A nanobody against acyl carrier protein

Target, acyl carrier protein: MAPISQMRASVTASVTASVTTSAPESVLDALSELLIERLEIPSDEVRASAPMRDLLTDSLMIVEMAVAVHDTLGITVGEEELRDATLAEFAAFVAARRTDG

Starting nanobody: ELQLVESGGGLVQAGGSLTVSCAASGFTISSYFMGWSRQAPGKERELVAGIFTSGGTGYADTVKGRFTISRDNAKNTLYLQMNSLKPEDTAMYYCARADYDGYGGGEYYFYWGQGTQVTVSG

Folding the sequences together gives this model.
């Protein structure tokens, strides 16, 4: 059986390399800030394990978040990714797409 | 024993199609964020497709519309269907499992197997 290789995908390293404004320390932190500050979601609801669809409860919020992610992180994301992932899964997905960056 | 075994790679002409597979053992693939990463010579590894625990999917822009990730939970197997292949898709393709450690800044660990080579000529 082939051995399994491990690579640690640090969300912090990806955000540091890619963001030019007053950046949070990680992609998870950047996304949490967008949810709290731009979309005005209560901070006690913005947890790593929260399903994105529980945070973005209507189509307008999904569009607003997609725009905010594009503006802040340079990544184009679709409704499926913003609805079907947990916040942590979405952060990992975004971070992994930017490691070559 | 946790194992990820990729297969199905090969040589294909530009514009062609290929499906790669990942047989997983020692865990249930539907319980994890699973994905496909690729690494071309001289480049860093990049995640090109993911399937979330919910079953929803996500893709890198460079492959969106051409690649489809799927899983067969009965066979504990992950698939990547690749259509309209281009020479720049040439890479070693790795099945990836993401673990979220829950501590600190929300870090993920990715585990992958030995990979399967996809070479697109043309």
């Amino acid at each position: 059986m082939a051995p399994i290789s491990q690579m640690r995908a640090s969300v912090t390293a990806s955000v540091t390399a890619s963001v030019t404004t007053s950046a949070p320390e990680s992609v998870l932190d950047a996304l949490s800030e967008l949810l709290i500050e731009r979309l005005e979601i209560p901070s006690d609801e913005v947890r790593a394990s929260a399903p994105m669809r529980d945070l973005l409860t209507d189509s307008l919020m999904i569009v607003e978040m997609a725009v905010a992610v594009h503006d802040t992180l340079g990544i184009t994301v679709g409704e499926e990714e913003l609805r079907d992932a947990t916040l942590a899964e979405f952060a990992a997905f975004v971070a992994a797409r930017r490691t070559d960056g | 024993e946790l194992q990820l075994v990729e297969s199905g790679g090969g040589l294909v002409q530009a514009g062609g199609s290929l499906t790669v597979s990942c047989a997983a053992s020692g865990f249930t693939i539907s319980s994890y964020f699973m994905g496909w990463s690729r690494q071309a010579p001289g480049k860093e590894r990049e995640l090109v497709a993911g399937i979330f625990t919910s079953g929803g999917t996500g893709y890198a822009d460079t492959v969106k519309g051409r690649f489809t990730i799927s899983r067969d939970n009965a066979k504990n197997t992950l698939y990547l269907q690749m259509n309209s292949l281009k020479p720049e898709d040439t890479a070693m393709y790795y099945c990836a499992r993401a673990d979220y450690d829950g501590y600190g800044g929300g870090e993920y660990y990715f585990y992958w197997g030995q990979g399967t080579q996809v070479t697109v000529s043309g």

All structures and binding outcomes here were computed rather than measured. Numbering is sequential along each chain, with no antibody scheme applied.

The site was a largely helical surface mixing acidic and hydrophobic residues. The nanobody's Phe33, in CDR1, lay against target Glu89, Ala92 and Phe93. In CDR2, Phe52 covered target Glu81, Asp84, Ala85, Glu89 and Phe93, while Thr53 hydrogen-bonded to target Glu89 and Ser54 to the backbone of target Asp84. In CDR3, Tyr100 rested on target Ala48 and Ala88, and Tyr108 on target Ala88, Glu89 and Ala92. Framework Leu47 met target Ala96, and framework Asp61 and Lys64 formed salt bridges with target Arg97 and Glu81, respectively. Each design was built on, and compared with, the best so far, called the reference.

1. Y100L+Y103L gave a gain in predicted affinity. As the pose shifted, the binder's Leu100 kept target Ala88 and exchanged Ala48 for Glu89, while binder Tyr108 stopped packing against Ala88. Leu103 took over target Ala48, where the old tyrosine had made no lasting contact. Leucines may have fitted this alanine-rich patch better than bulky rings. This design became the reference.

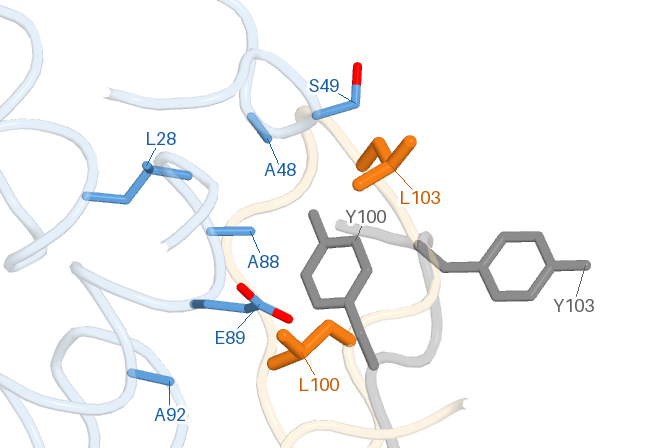
Y100L+Y103L near target Ala48, Ala88 and Glu89, with old side chains gray, new ones orange and target residues blue. Only one of the repeated predictions is pictured each time, with dashes for its possible hydrogen bonds; a bond that most other predictions lack is treated as absent in the text.

2. F52I+G56R was predicted to bind far more loosely than the reference, and no reliable pose emerged. The binder's Phe52 had spread across the site, while Gly56 only grazed target Asp84. An arginine near that acid might seem favorable, but it probably could not make up for losing the ring.

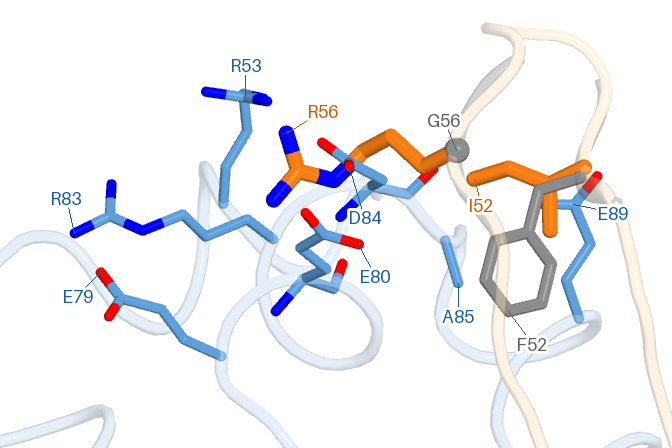
F52I+G56R laid onto the reference pose, near target Asp84, Ala85 and Glu89.

3. Where Y59L+Y108R was introduced, predicted affinity fell sharply. The binder's Tyr59 had made a backbone hydrogen bond to target Glu81, and Tyr108 had covered target Ala91 and Ala92. The new pose was uncertain, but a charged arginine would seem a poor partner for those methyl groups.

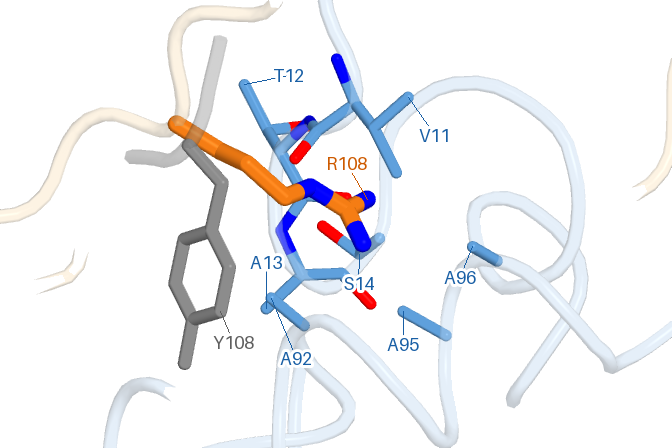
Y108R laid onto the reference pose, near target Ala92, Ala95 and Ala96.

4. T57H+G58D+Y108Q brought a large loss of predicted affinity, with no dependable pose. In CDR2, Thr57 had brushed target Glu80 and Glu81, and Gly58 target Glu81 and Phe93. The aspartate may have been repelled there, and glutamine removed the ring from target Ala91 and Ala92.

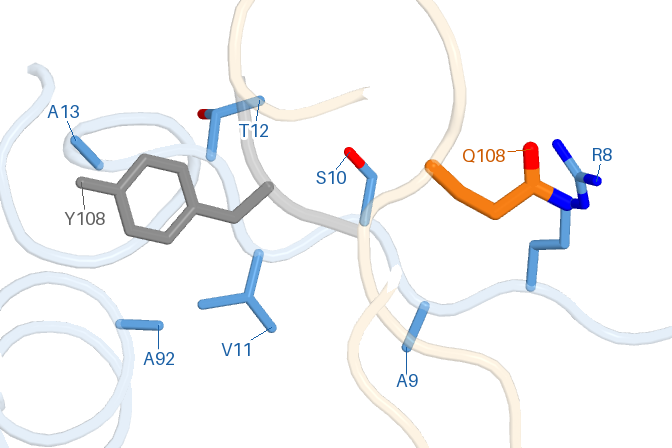
Y108Q superposed on the reference pose, near target Arg8, Val11 and Ala92.

5. G58D+G106E was expected to bind much more weakly than the reference. The binder could not be placed reliably. Its Gly106 had made no persistent contact, but Gly58 lay beside target Glu81, so repulsion between carboxylates was again a plausible contributor.

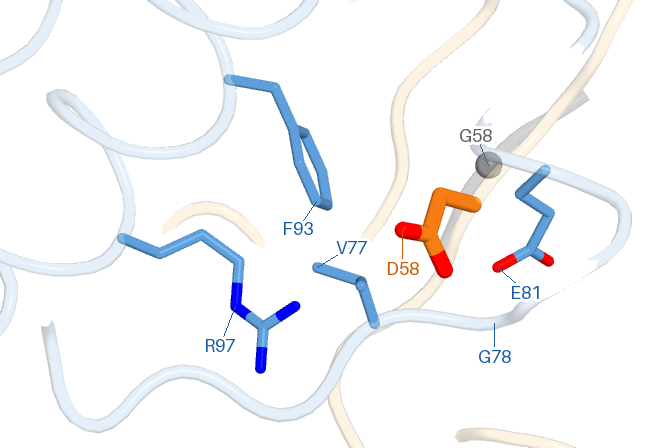
G58D with target Glu81, Phe93 and Arg97.

6. With T53S+G58V+L100Y, modelled affinity dropped steeply. The binder's Ser53 preserved the hydrogen bonds to target Glu89, and Val58 packed against target Glu81 and Phe93, but Tyr100 retained only target Ala88. In the shifted pose, target Glu81 lost both its packing with binder Phe52 and its bond to the binder's Tyr59 backbone. Those losses may have outweighed the valine's new contacts.

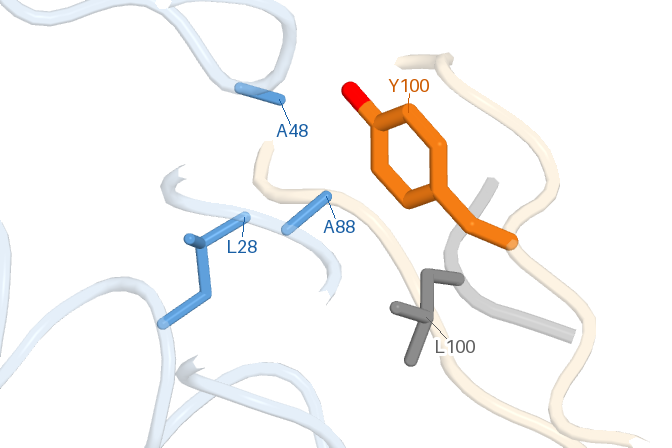
L100Y near target Leu28, Ala48 and Ala88, with the old binder laid onto the new pose.

7. F52V+Y108H produced a large loss in computed affinity and left the pose unresolved. Valine probably could not span the surface that binder Phe52 had covered, and histidine offered target Ala91 and Ala92 a smaller, more polar ring than tyrosine.

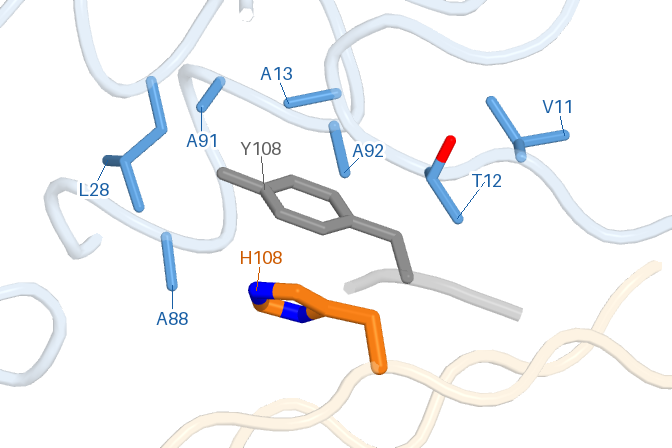
Y108H laid onto the reference pose, near target Ala88, Ala91 and Ala92.

8. Y59E+G106W was modelled as a far looser binder than the reference. The pose moved, and Trp106 reached target Leu28, Ala48 and Ala88, where glycine had held nothing. The binder's Glu59, however, lost the backbone hydrogen bond and only skimmed target Glu81 and Phe93. The added hydrophobic packing apparently did not offset a missing bond and neighboring negative charges.

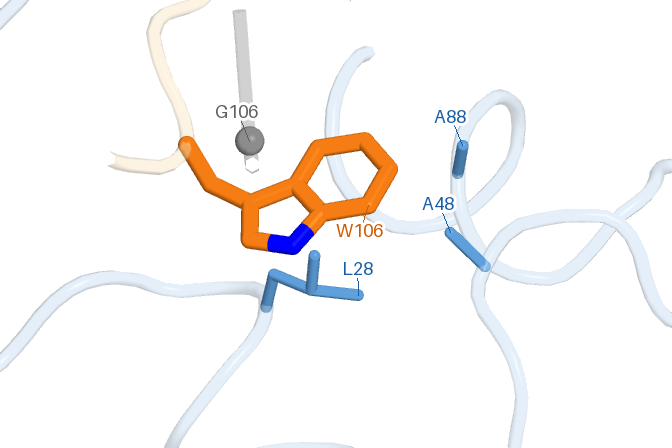
G106W with target Leu28, Ala48 and Ala88.

9. Where G58R+Y59I+G106T was made, predicted affinity fell a long way. Arginine could in principle have paired with target Glu81, which binder Gly58 and Tyr59 had both touched, but no trustworthy pose supported that. Crowding was possible, though the contacts did not settle the cause.

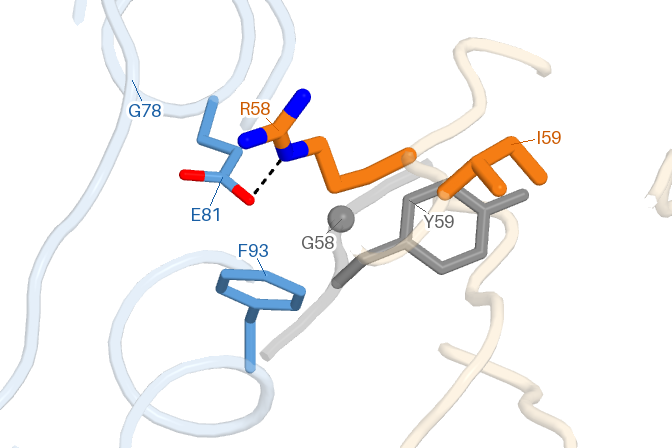
G58R+Y59I with target Gly78, Glu81 and Phe93.

10. G102N+G104S+Y111E yielded a gain in predicted affinity. None of these CDR3 positions held a steady contact with the target before or after, so direct contacts did not explain it. The pose shifted, and replacing glycines may have changed the loop's preferred shape. All three mutations were carried into the new reference.

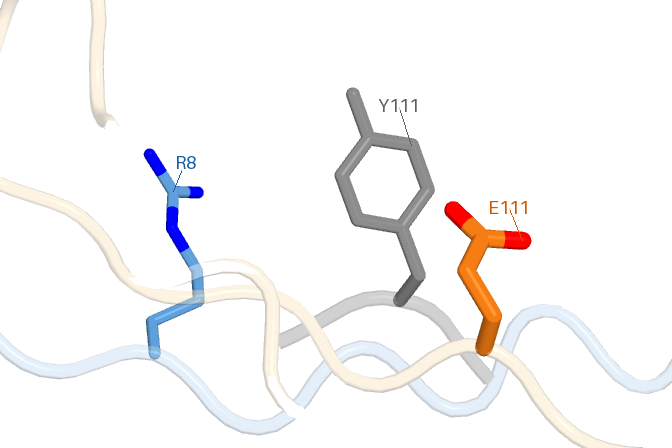
Y111E with target Arg8.

11. G58I+Y108W was predicted to be much weaker than the reference and gave no convincing pose. Both mutations added bulk, one beside target Glu81 and Phe93, the other over target Ala91 and Ala92. Either might have kept the surfaces from seating closely.

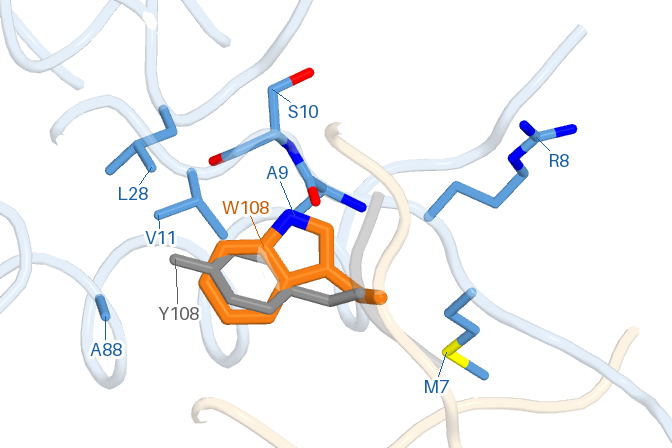
Y108W superposed on the reference pose, near target Arg8, Leu28 and Ala88.

12. With F52R+N102I, computed affinity declined sharply, and the binder's placement became uncertain. Its Asn102 had made no lasting contact, so losing the broad packing of Phe52 was the likelier cause, even though arginine complemented the charge of target Glu81, Asp84 and Glu89.

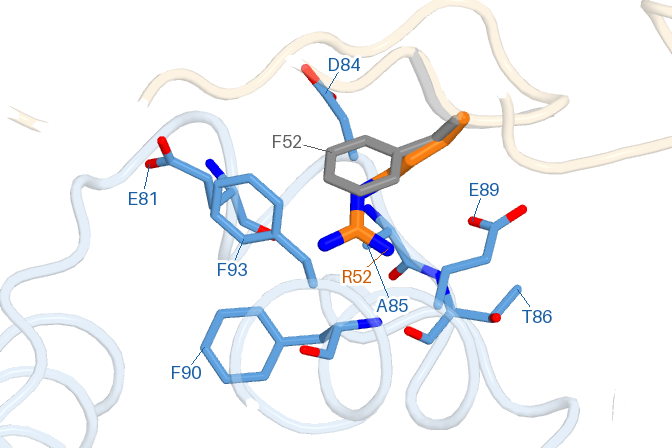
F52R laid onto the reference pose, near target Glu81, Asp84, Glu89 and Phe93.

13. F33K+Y59W+E107Y led to a large loss of predicted affinity, without a reliable pose. In the reference, binder Phe33 had covered target Glu89, Ala92 and Phe93, the Tyr59 backbone had bonded to target Glu81, and Glu107 had formed a salt bridge with target Arg8. The ring and the charge pair went together, so their costs could not be separated.

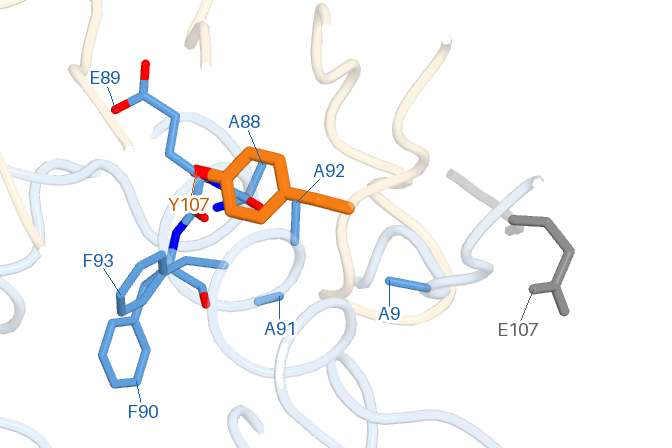
E107Y laid onto the reference pose, near target Ala88, Glu89 and Ala92.

14. G58T+Y109S was predicted to bind more tightly than the reference. The binder's Thr58 packed against target Glu81 and Phe93, which glycine had only grazed, and hydrogen-bonded to Glu81. Ser109 gave up the tyrosine's faint contact with target Met7 and Arg8. As the pose shifted, binder Leu47 and Phe52 left target Phe93, and Tyr59 lost its bond to target Glu81. Threonine's hydroxyl may explain the contrast with the similarly sized valine, although neither was tested alone. This design became the reference.

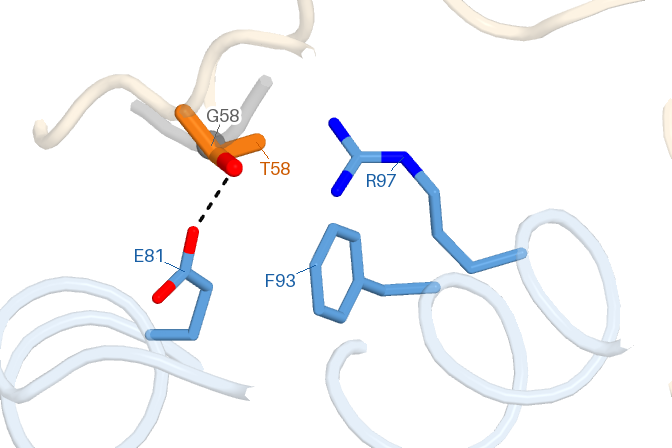
G58T with target Glu81, Phe93 and Arg97.

15. Where F33S+L100F was introduced, modelled affinity dropped markedly. The binder's Ser33 hydrogen-bonded to target Glu89 and still touched Phe93 but lost Ala92, which binder Phe100 added to the leucine's contacts. In the altered pose, binder Leu47 and Phe52 regained target Phe93 and Thr58 bonded to target Arg97, while Phe52 left target Glu81. These exchanges did not readily explain so large a fall, though the surface buried by Phe33 may have been hard to replace.

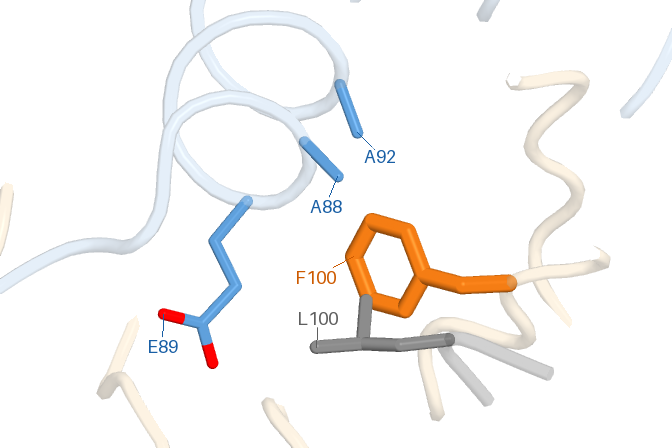
L100F with target Ala88, Glu89 and Ala92.

16. F33N+Y108F showed a large loss in computed affinity and had no well-defined pose. The binder's Tyr108 by now lay across target Leu28, Ala88, Ala91 and Ala92. Phenylalanine removed only its hydroxyl, so the small, polar asparagine replacing Phe33 was the stronger suspect.

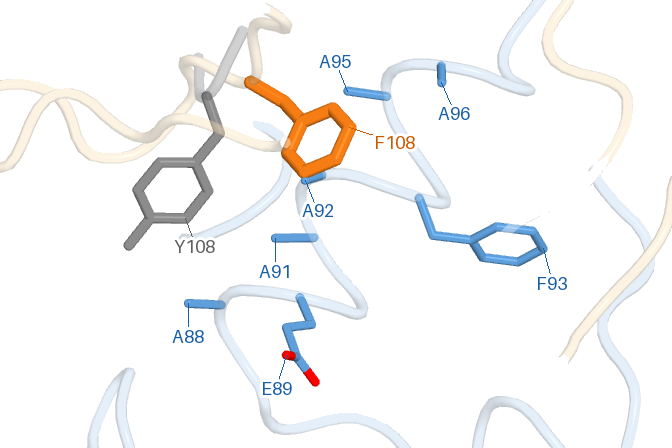
Y108F superposed on the reference pose, near target Ala88, Ala91 and Ala92.

17. F52T+Y59Q was expected to bind far more loosely than the reference, and its pose was uncertain. The binder's Phe52 had rested on target Glu81, Asp84, Ala85 and Glu89, and the Tyr59 backbone had bonded to target Arg97. Threonine probably left much of the ring's footprint uncovered.

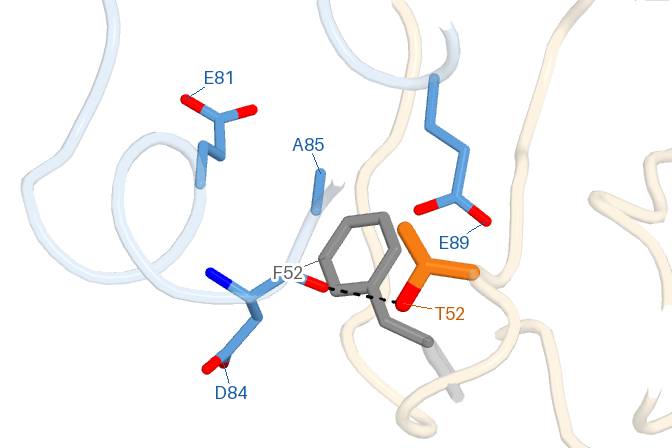
F52T with target Glu81, Asp84, Ala85 and Glu89.

The best overall was design 14, carrying G58T+Y100L+G102N+Y103L+G104S+Y109S+Y111E. It was predicted to bind far better than the starting nanobody, with a confidently modelled interface.

Final nanobody: ELQLVESGGGLVQAGGSLTVSCAASGFTISSYFMGWSRQAPGKERELVAGIFTSGGTTYADTVKGRFTISRDNAKNTLYLQMNSLKPEDTAMYYCARADLDNLSGGEYSFEWGQGTQVTVSG

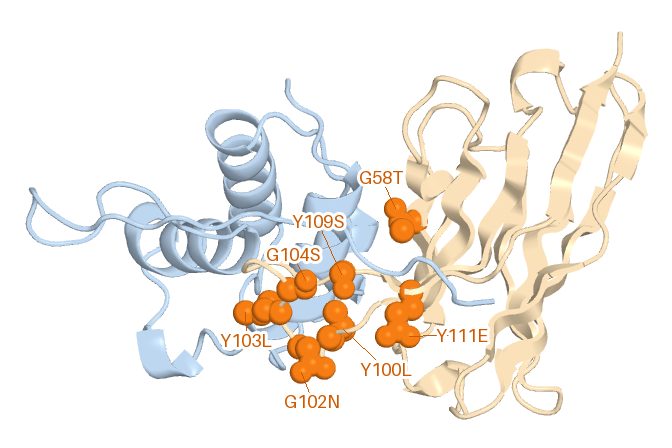
The whole final complex, with the target pale blue, the binder pale orange and side chains that differ from the start as orange spheres.

The predictions favored a binder that laid aromatic rings over the target's helical face: Phe33 on target Glu89, Ala92 and Phe93, Phe52 on target Glu81, Asp84, Ala85 and Glu89, and Tyr108 on target Leu28 and the nearby alanines. Leucine suited binder position 100, over target Ala88 and Glu89, while binder Leu47 and Phe110 extended the hydrophobic cover to target Ala96.

They also favored small hydroxyl-bearing side chains in CDR2, with Thr53 bonding to target Glu89, Ser54 to the backbone of target Asp84, and Thr58 to target Glu81. Further hydrogen bonds joined the binder's Tyr59 backbone to target Arg97 and its Glu107 to the backbone of target Val27.

The changes to avoid in the binder were replacing Phe33, Phe52, Tyr59, Gly106 or Tyr108, returning a ring to position 100, and putting a charged or purely aliphatic branched side chain at 58. Because mutations always came in combination, each of these preferences remained an inference. Overall, the predictions favored keeping the rings and meeting the target's acids with small, neutral hydrogen-bond donors rather than added charge or bulk.